Swapping side chains on a minibinder for a Streptomyces hydrolase

The target is L-2-amino-thiazoline-4-carboxylic acid hydrolase from Streptomyces, possibly one domain of it: MTDSHTQPEMSAEAKAEMWKAMYFRAQAGMERYMVSHYGYGAIDEWIDFSAEATAKQSDRYKTEGALPFTQNLSRILGDCWGSDVTVREASVEESRVDIDNCGILSYRQGAAKLGIELTFDDPCREYCTKLQSSIAAKQDLSATFELKPGGCSWCFTRNAESPSEAS
The starting binder is a minibinder of 70 residues: MRKEFGKNDPYLKAFMKKHAELQQKFLQSDIDSEEAFDLFQKMQALQDYTEENPDSDADELKDFIKKLDK

Let's look at the site first. On the target it is nearly all helix, and much of it is greasy and aromatic: Trp19, Met22, Tyr23, Met30, Tyr33, Met34, Tyr38, Trp46 and Phe49. Charge and polarity sit among these, with Lys15, Arg25, Glu45 and Gln57. The binder answers with two helices. Helix 1 brings Leu12, Phe15, Met16, His19, Ala20, Gln23, Phe26 and Leu27; helix 2 brings Phe40, Met43, Gln47 and Thr50. The loop between them holds Ile31 and Asp32 near the target's Lys15.

No bench work stands behind any of this: the structures and the binding effects alike are computed. Each mutant is compared with the best design so far, which I call the incumbent. At the outset, that is the starting binder.

1. The first mutant carries three swaps, L12I, F26N and T50R, and its predicted binding is far weaker than the incumbent's. The incumbent stays. In it, the binder's Leu12 packs against the target's Met34 and Tyr38, Phe26 sits on Trp19, Met22 and Tyr23, and Thr50 rests on Tyr33. The model can't settle the mutant on the target, so there are no new contacts to read. F26N puts a polar amide where an aromatic ring met greasy neighbors, which probably hurts, but three swaps share the blame.

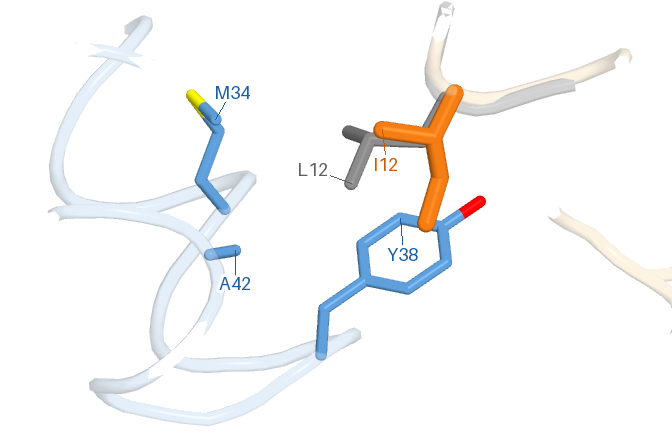
Close-up of L12I, with the mutant laid onto the earlier design's pose: old side chain gray, new one orange, and the target's Met34, Tyr38 and Ala42 blue. Throughout, dashed lines are the polar contacts of just the one model drawn; the text counts only contacts that most of the models share.

2. Next come K3R, in the loop before helix 1, and H19W, on helix 1. The predicted effect on binding is null, and the incumbent stays. Lys3 has no steady partner on the target, and Arg3 only grazes Tyr33. His19 lies on Met30; Trp19 on the binder covers Met30 plus Ala26 and Trp46. Meanwhile the binder's Gln47 loses its side-chain hydrogen bond to the backbone of Ala26. That loss may offset the wider aromatic contact.

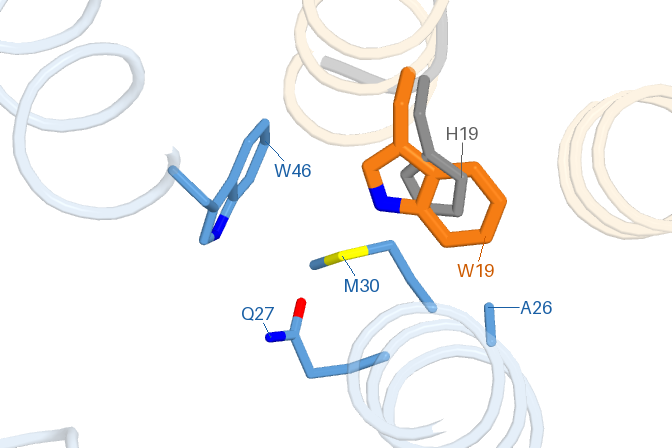
Close-up of H19W, with the target's Ala26, Gln27, Met30 and Trp46.

3. H19W returns, now with M43Y and T50W on helix 2. Predicted affinity holds steady, so the incumbent stays. The new Trp19 makes the same three contacts as before. Tyr43 keeps Met43's contact with Ala26 and adds Tyr23, while Trp50 keeps Tyr33 and adds Gly29. Elsewhere, the binder's Lys7 gains Glu45 and Gln23 gains a hydrogen bond to Ser50, but Phe40 loses Ala26 and Gln47 again loses its hydrogen bond there. Gains and losses may simply cancel.

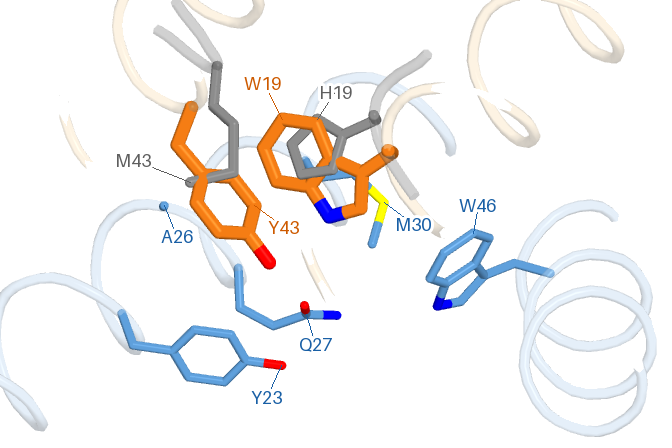
Close-up of H19W and M43Y, with the target's Tyr23, Ala26, Gln27, Met30 and Trp46.

4. Two helix 2 swaps follow, Q47L and E51D. This mutant is predicted to bind more strongly than the incumbent, and both swaps are carried forward. Gln47 packs on Gly29 and Met30 and hydrogen-bonds to the backbone of Ala26. Leu47 gives up that hydrogen bond but keeps the packing. Glu51 just brushes Tyr33, and Asp51 has no steady contact. A plausible reason is that an apolar side chain suits Met30 better than an amide does, though E51D came along too.

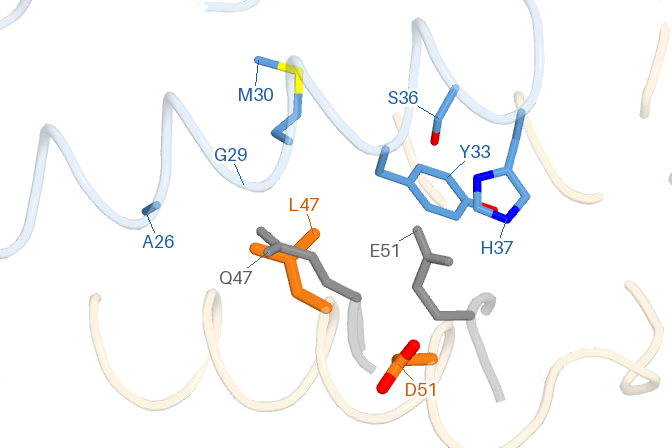
Close-up of Q47L and E51D, with the target's Ala26, Gly29, Met30, Tyr33, Ser36 and His37.

5. Now a single swap in the middle of helix 1, M16Q. Its predicted effect on binding is strongly unfavorable, and the incumbent stays. Met16 is wedged against the target's Met34, Trp46 and Phe49, a thoroughly greasy group. With Gln16 the model no longer finds a dependable placement for the binder. Gln is about as long as Met but polar, so the likely trouble is an amide put among apolar neighbors.

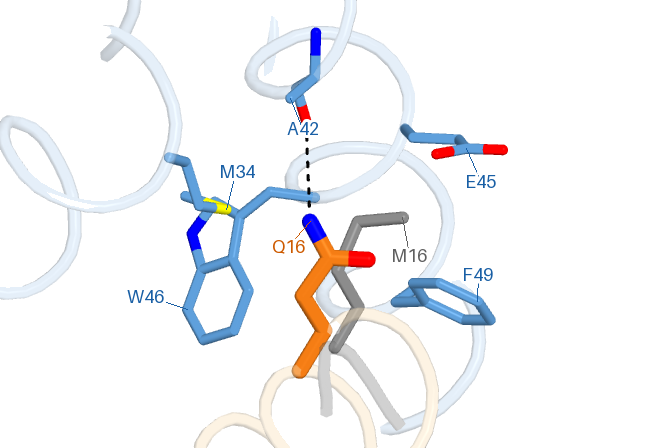
Close-up of M16Q, with the target's Met34, Ala42, Glu45, Trp46 and Phe49.

6. F5L, in the loop before helix 1, is paired with H19Y. Predicted affinity holds steady, and the incumbent stays. Phe5 packs on Tyr38; Leu5 does too, and reaches Ala42. His19 packs on Ala26, Met30 and Trp46. Tyr19 keeps the last two, and its side chain hydrogen-bonds to the backbone of Ala26 and Gln27. The binder's Gly6 also gains a hydrogen bond from its own backbone to Glu45. On contacts alone one might hope for more, and they don't explain the level result.

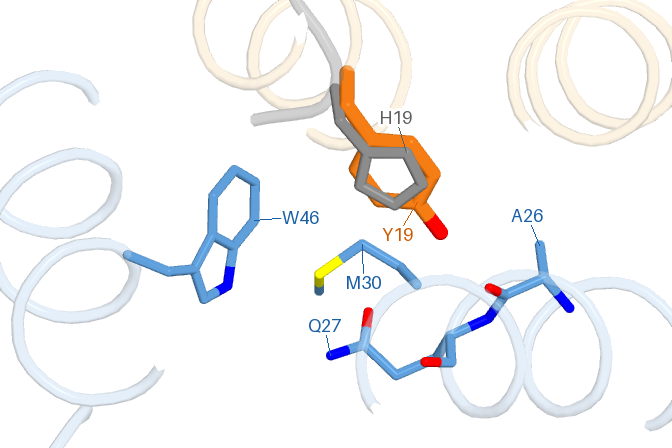
Close-up of H19Y, with the target's Ala26, Gln27, Met30 and Trp46.

7. F5L comes back, this time with D32F in the loop between the helices. The mutant's predicted binding is weaker than the incumbent's, which stays. Leu5 still packs on Tyr38. At position 32, both the old Asp and the new Phe pack on the target's Lys15. What changes is charge: Asp is negative and Lys positive, and Phe can't offer that attraction. This is a reasonable suspect, but F5L is in the same mutant.

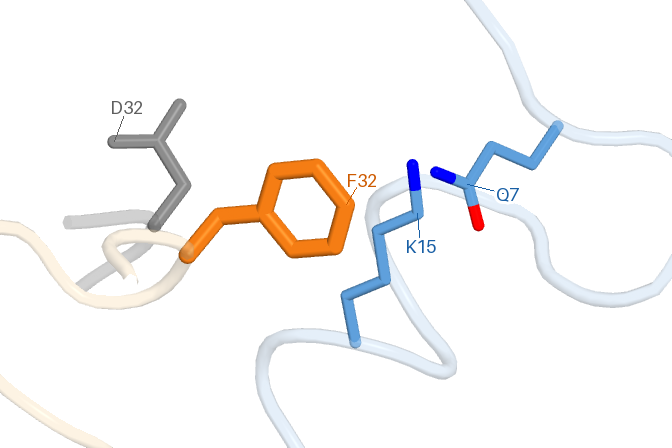
Close-up of D32F, with the target's Gln7 and Lys15.

8. E21W and S29F add two aromatic rings toward the edge of the interface. The predicted effect on binding is unfavorable, and the incumbent stays. Glu21 has no steady contact with the target, and neither does Trp21. Ser29 grazes Trp19, and Phe29 loses even that. So two large rings arrive and neither finds a partner on the target. The contacts don't tell us why binding should drop.

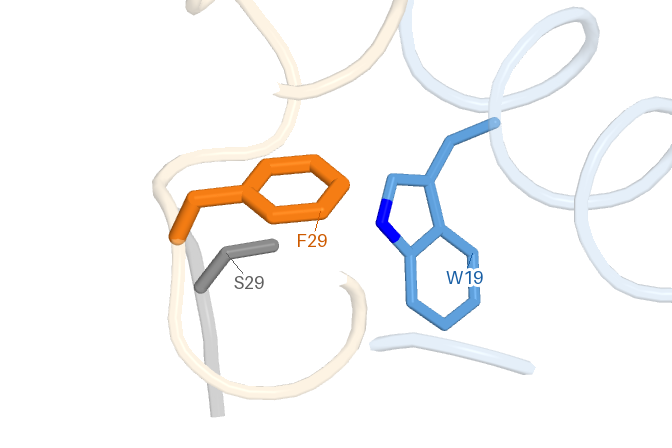
Close-up of S29F, with the target's Trp19.

9. L27M, on helix 1, is joined by D32W in the loop. Predicted affinity goes down sharply, and the incumbent stays. Leu27 packs on the target's Tyr23, and Asp32 on Lys15. The model gives no trustworthy arrangement for the mutant. Met is still apolar, so polarity is no objection at 27. At 32, the negative charge facing Lys15 is lost again, which may matter, but the two swaps can't be separated.

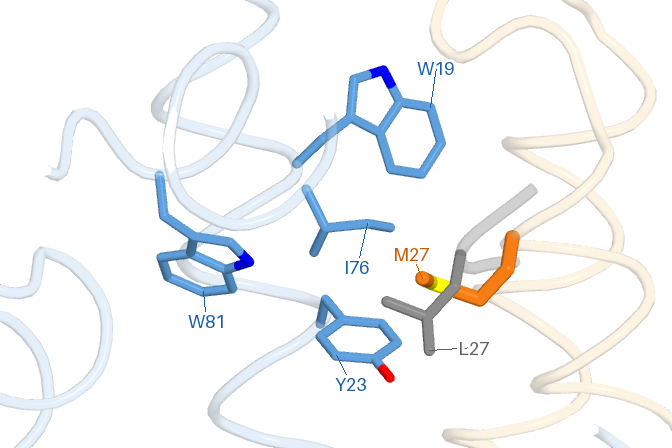
Close-up of L27M, with the target's Trp19, Tyr23, Ile76 and Trp81.

10. Two milder swaps on helix 1 are next, F15Y and Q28N. This mutant is predicted to bind more strongly than the incumbent, and both swaps are carried forward. Phe15 packs on Met30 and Tyr33, and Tyr15 does the same. Gln28 and Asn28 each only skim Gln57. The one visible gain is elsewhere, where the binder's Leu47 now packs on Tyr33. Tyr keeps the aromatic ring, which fits the preserved contacts, but they don't really explain the improvement.

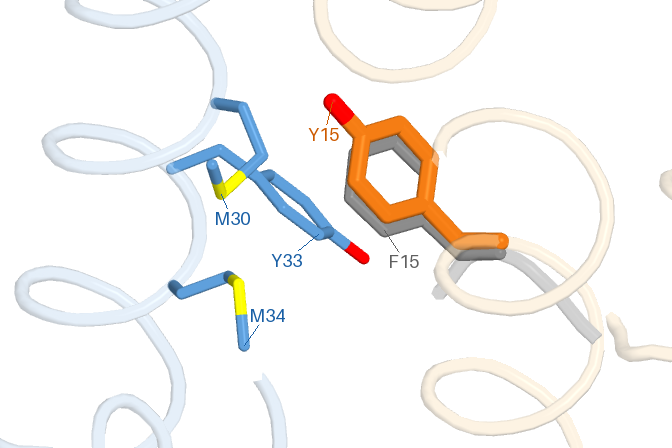
Close-up of F15Y, with the target's Met30, Tyr33 and Met34.

11. Three swaps arrive together: L27W on helix 1, with F40Y and M43I on helix 2. The predicted effect on binding is strongly unfavorable, and the incumbent stays. Leu27 packs on Trp19 and Tyr23, Phe40 on Met22, and Met43 on Ala26. No reliable docked arrangement comes out for the mutant. Trp is much bulkier than Leu and may not fit in its place, but any of the three swaps could be responsible.

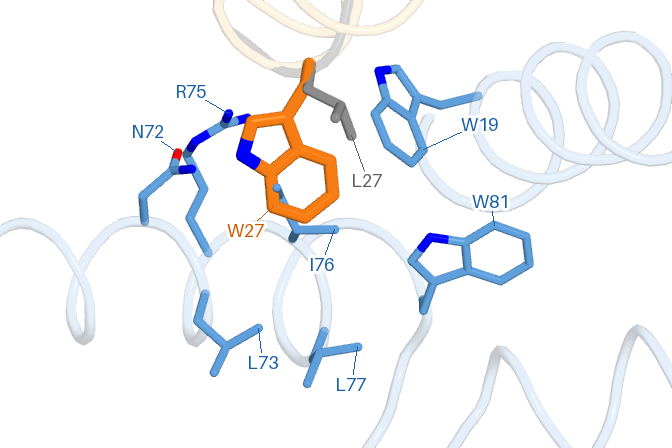
Close-up of L27W, with the mutant laid onto the earlier design's pose and the target's Trp19, Asn72, Leu73, Arg75, Ile76, Leu77 and Trp81.

12. M16L goes in with D32H. Predicted affinity falls a long way, and the incumbent stays. Met16 packs on Met34, Glu45, Trp46 and Phe49, while Asp32 forms a salt bridge with the target's Lys15. The mutant's placement is too uncertain to read. Leu is as greasy as Met, so polarity can't be the complaint at 16. His can't supply Asp's negative charge, so losing the salt bridge is a fair guess, with M16L still under suspicion.

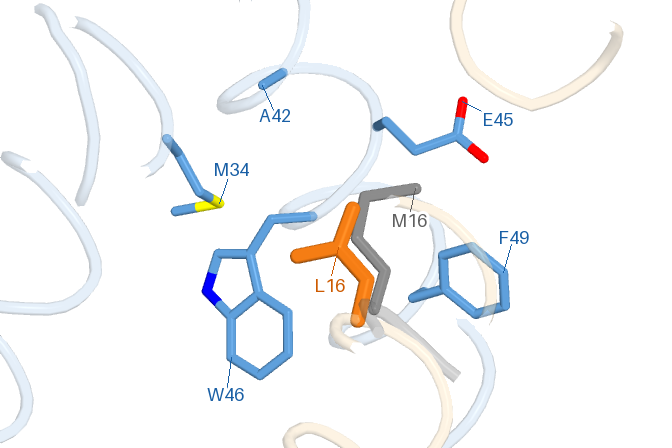
Close-up of M16L, with the target's Met34, Ala42, Glu45, Trp46 and Phe49.

13. M16Q returns alone, now on the improved incumbent. Its binding is predicted to be far weaker than the incumbent's, which stays. This time there are contacts to compare. Met16 touches Met34, Glu45, Trp46 and Phe49; Gln16 holds on to Met34 and Trp46 but loses Glu45 and Phe49. The inference from the earlier attempt still fits: a polar amide is a poor substitute for Met on this greasy surface.

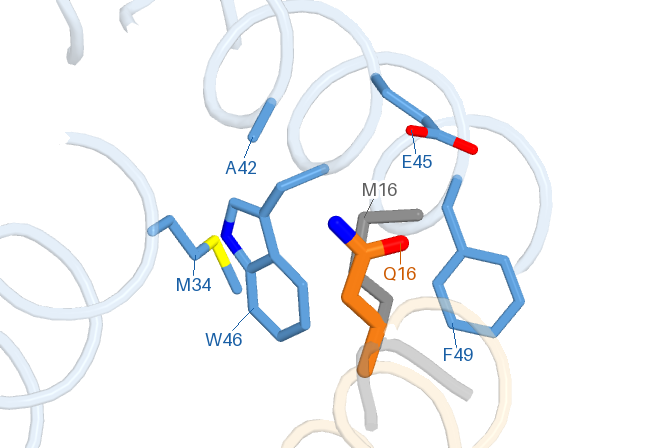
Close-up of M16Q on the later incumbent, with the target's Met34, Ala42, Glu45, Trp46 and Phe49.

14. Same position, different chemistry: M16K, alone. The predicted effect on binding is strongly unfavorable, and the incumbent stays. Met16 has the same four neighbors, one of which, Glu45, is negative, so a positive Lys might seem to have a partner. Yet the model can't place this mutant with any assurance. Probably the cost of putting a charge among Met34, Trp46 and Phe49 outweighs whatever Glu45 could offer.

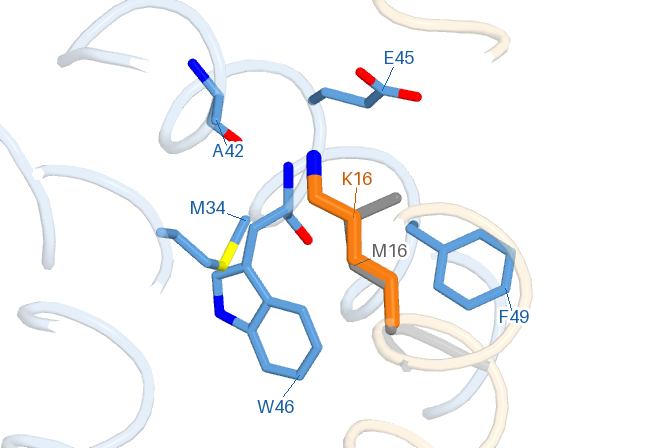
Close-up of M16K, with the mutant laid onto the earlier design's pose and the target's Met34, Ala42, Glu45, Trp46 and Phe49.

15. Over to helix 2 for another single swap, T50A. Predicted affinity goes up, and the swap is carried forward. Thr50 packs on the target's Tyr33, and so does Ala50, small as it is. The binder's Phe40 also picks up Arg25. Ala lacks Thr's hydroxyl, so a small, apolar side chain may suit this spot against the Tyr33 ring. Because the swap is alone, the predicted gain belongs to it.

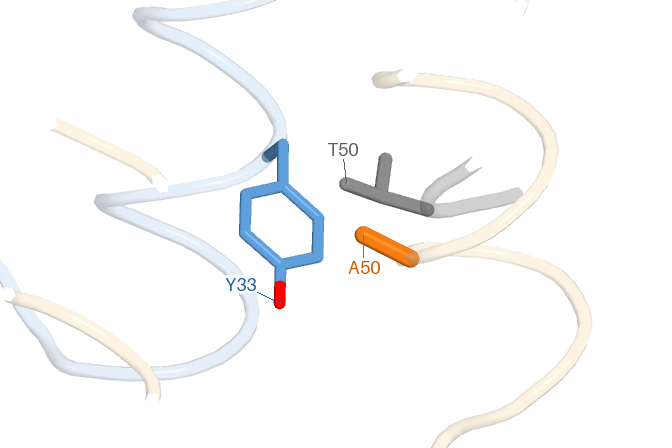
Close-up of T50A, with the target's Tyr33.

16. F5L is back, paired with A36F on helix 2. This mutant is predicted to bind far more weakly than the incumbent, which stays. Leu5 still packs on Tyr38. Ala36 barely meets Trp19, whereas Phe36 packs on Trp19 and Met22. But the whole binder shifts: Tyr11 gains Tyr33, Leu12 gains Trp46 and His19 gains a hydrogen bond to Tyr23, while Asp9 and Leu12 lose Tyr38 and Tyr15 loses Tyr33. The bulk of Phe36 may be what pushes the binder out of place.

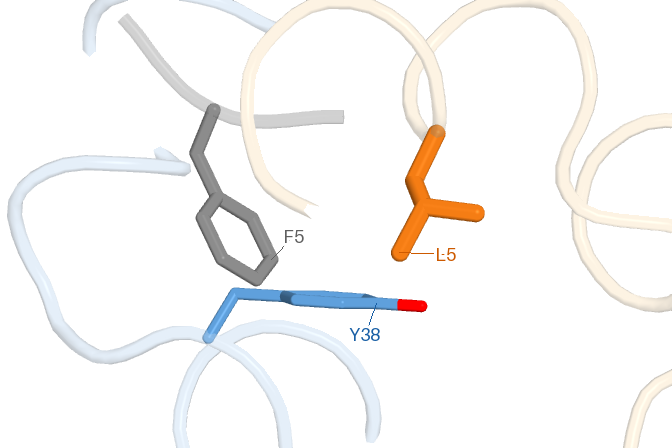
Close-up of F5L, with the old binder laid onto the new pose and the target's Tyr38.

17. L12G, on helix 1, comes with A36L on helix 2. The predicted effect on binding is strongly unfavorable, and the incumbent stays. Leu12 packs on Met34 and Tyr38, and Ala36 lightly touches Trp19. The model offers no firm placement for the mutant. Gly has no side chain with which to cover Met34 and Tyr38, a likely part of the problem, but A36L also adds bulk and could contribute.

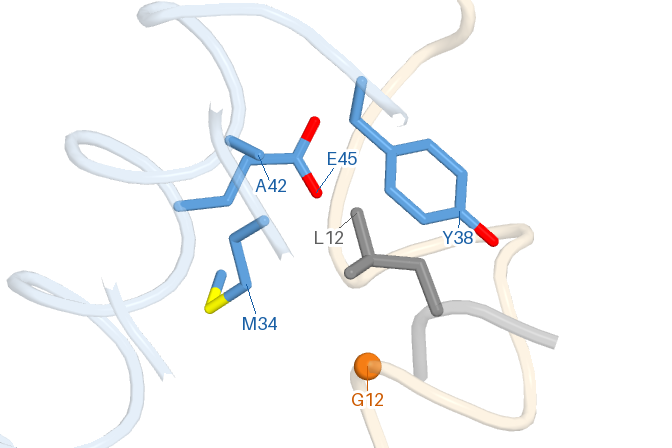
Close-up of L12G, with the mutant laid onto the earlier design's pose and the target's Met34, Tyr38, Ala42 and Glu45.

18. At the end of helix 1 and just beyond it sit N28P and I31L. Predicted affinity holds steady, and the incumbent stays. Asn28 skims Gln57; Pro28 skims Trp19 and Cys80 instead. Ile31 packs on Lys15 and Trp19, but Leu31 has no steady contact. Asp9 also loses Tyr38, and Leu12 loses Met34. With that much contact gone, a decline would be unsurprising, and the contacts don't show what makes up for it.

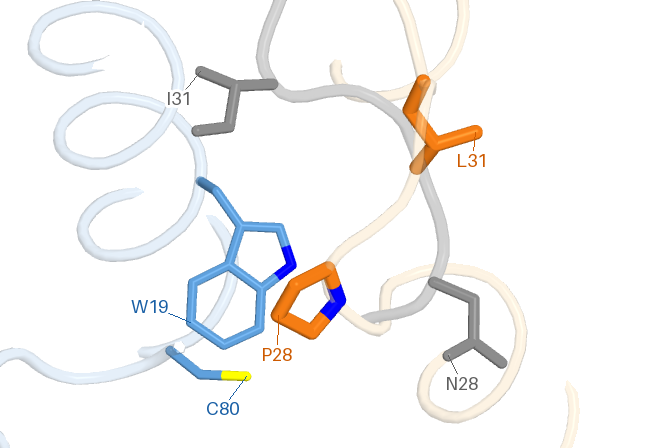
Close-up of N28P and I31L, with the old binder laid onto the new pose and the target's Trp19 and Cys80.

19. F5L appears once more, with N28Q, which restores the starting residue, and P54T in the loop after helix 2. This mutant is predicted to bind more strongly than the incumbent, and all three swaps are carried forward. Leu5 merely grazes Tyr38, where Phe5 packed on it, and Gln28 has no steady contact. Pro54 touches nothing steadily, but Thr54 packs on Tyr33 and His37 and hydrogen-bonds to Tyr33 and Tyr38. Thr's polar hydroxyl suits such bonding, so P54T is the likeliest contributor, though not a proven one.

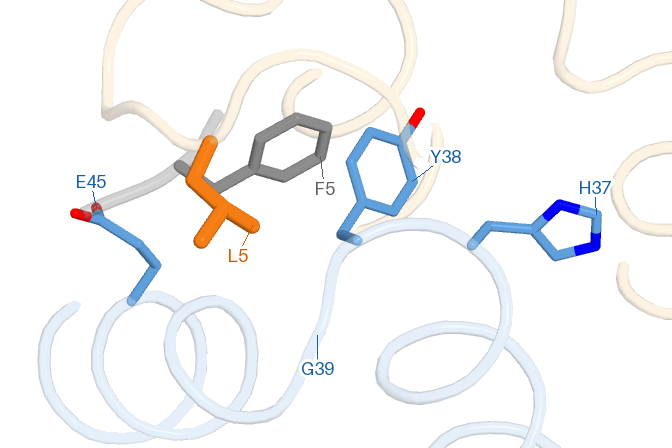
Close-up of F5L, with the target's His37, Tyr38, Gly39 and Glu45.

That last mutant is the overall best, predicted to bind far better than the starting binder. It differs from the start by F5L, F15Y, Q47L, T50A, E51D and P54T: MRKELGKNDPYLKAYMKKHAELQQKFLQSDIDSEEAFDLFQKMQALLDYADENTDSDADELKDFIKKLDK

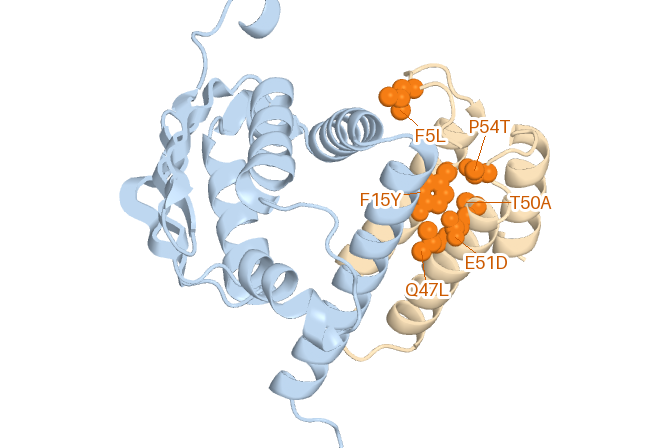
The whole final complex, target pale blue and binder pale orange, with the side chains that differ from the start as orange spheres.

So what does this target want from a binder? The predictions favor a greasy face on helix 1. Met16 is the clearest case: Gln and Lys each fail there on their own, and Leu fails in company with D32H. Keep Met against Met34, Trp46 and Phe49. Leu12, Phe26 and Leu27 also look worth keeping, since every mutant that changes one of them does far worse, though always with other swaps present. Position 15 wants an aromatic ring, and Tyr serves at least as well as Phe in the one pairing tried. Position 19 is tolerant: His, Trp and Tyr come out level.

In the loop, the predictions favor a negative Asp32 facing the target's Lys15. Phe, Trp and His all appear there in weaker mutants, but never alone.

On helix 2, they favor side chains that are apolar and not too large: Leu47 over Gln, with E51D sharing the credit, and Ala50 over Thr, which stands on its own. Ala36 is best left small, as both mutants with a bulkier residue there do far worse, again with partners. Just past the helix, Thr54 offers polar contact with Tyr33 and Tyr38.

What should you avoid? Polar or charged groups at position 16, above all, and large rings that find no partner on the target. And treat position 5 as open: F5L turns up in level, weaker and stronger mutants alike, so its own effect remains unknown.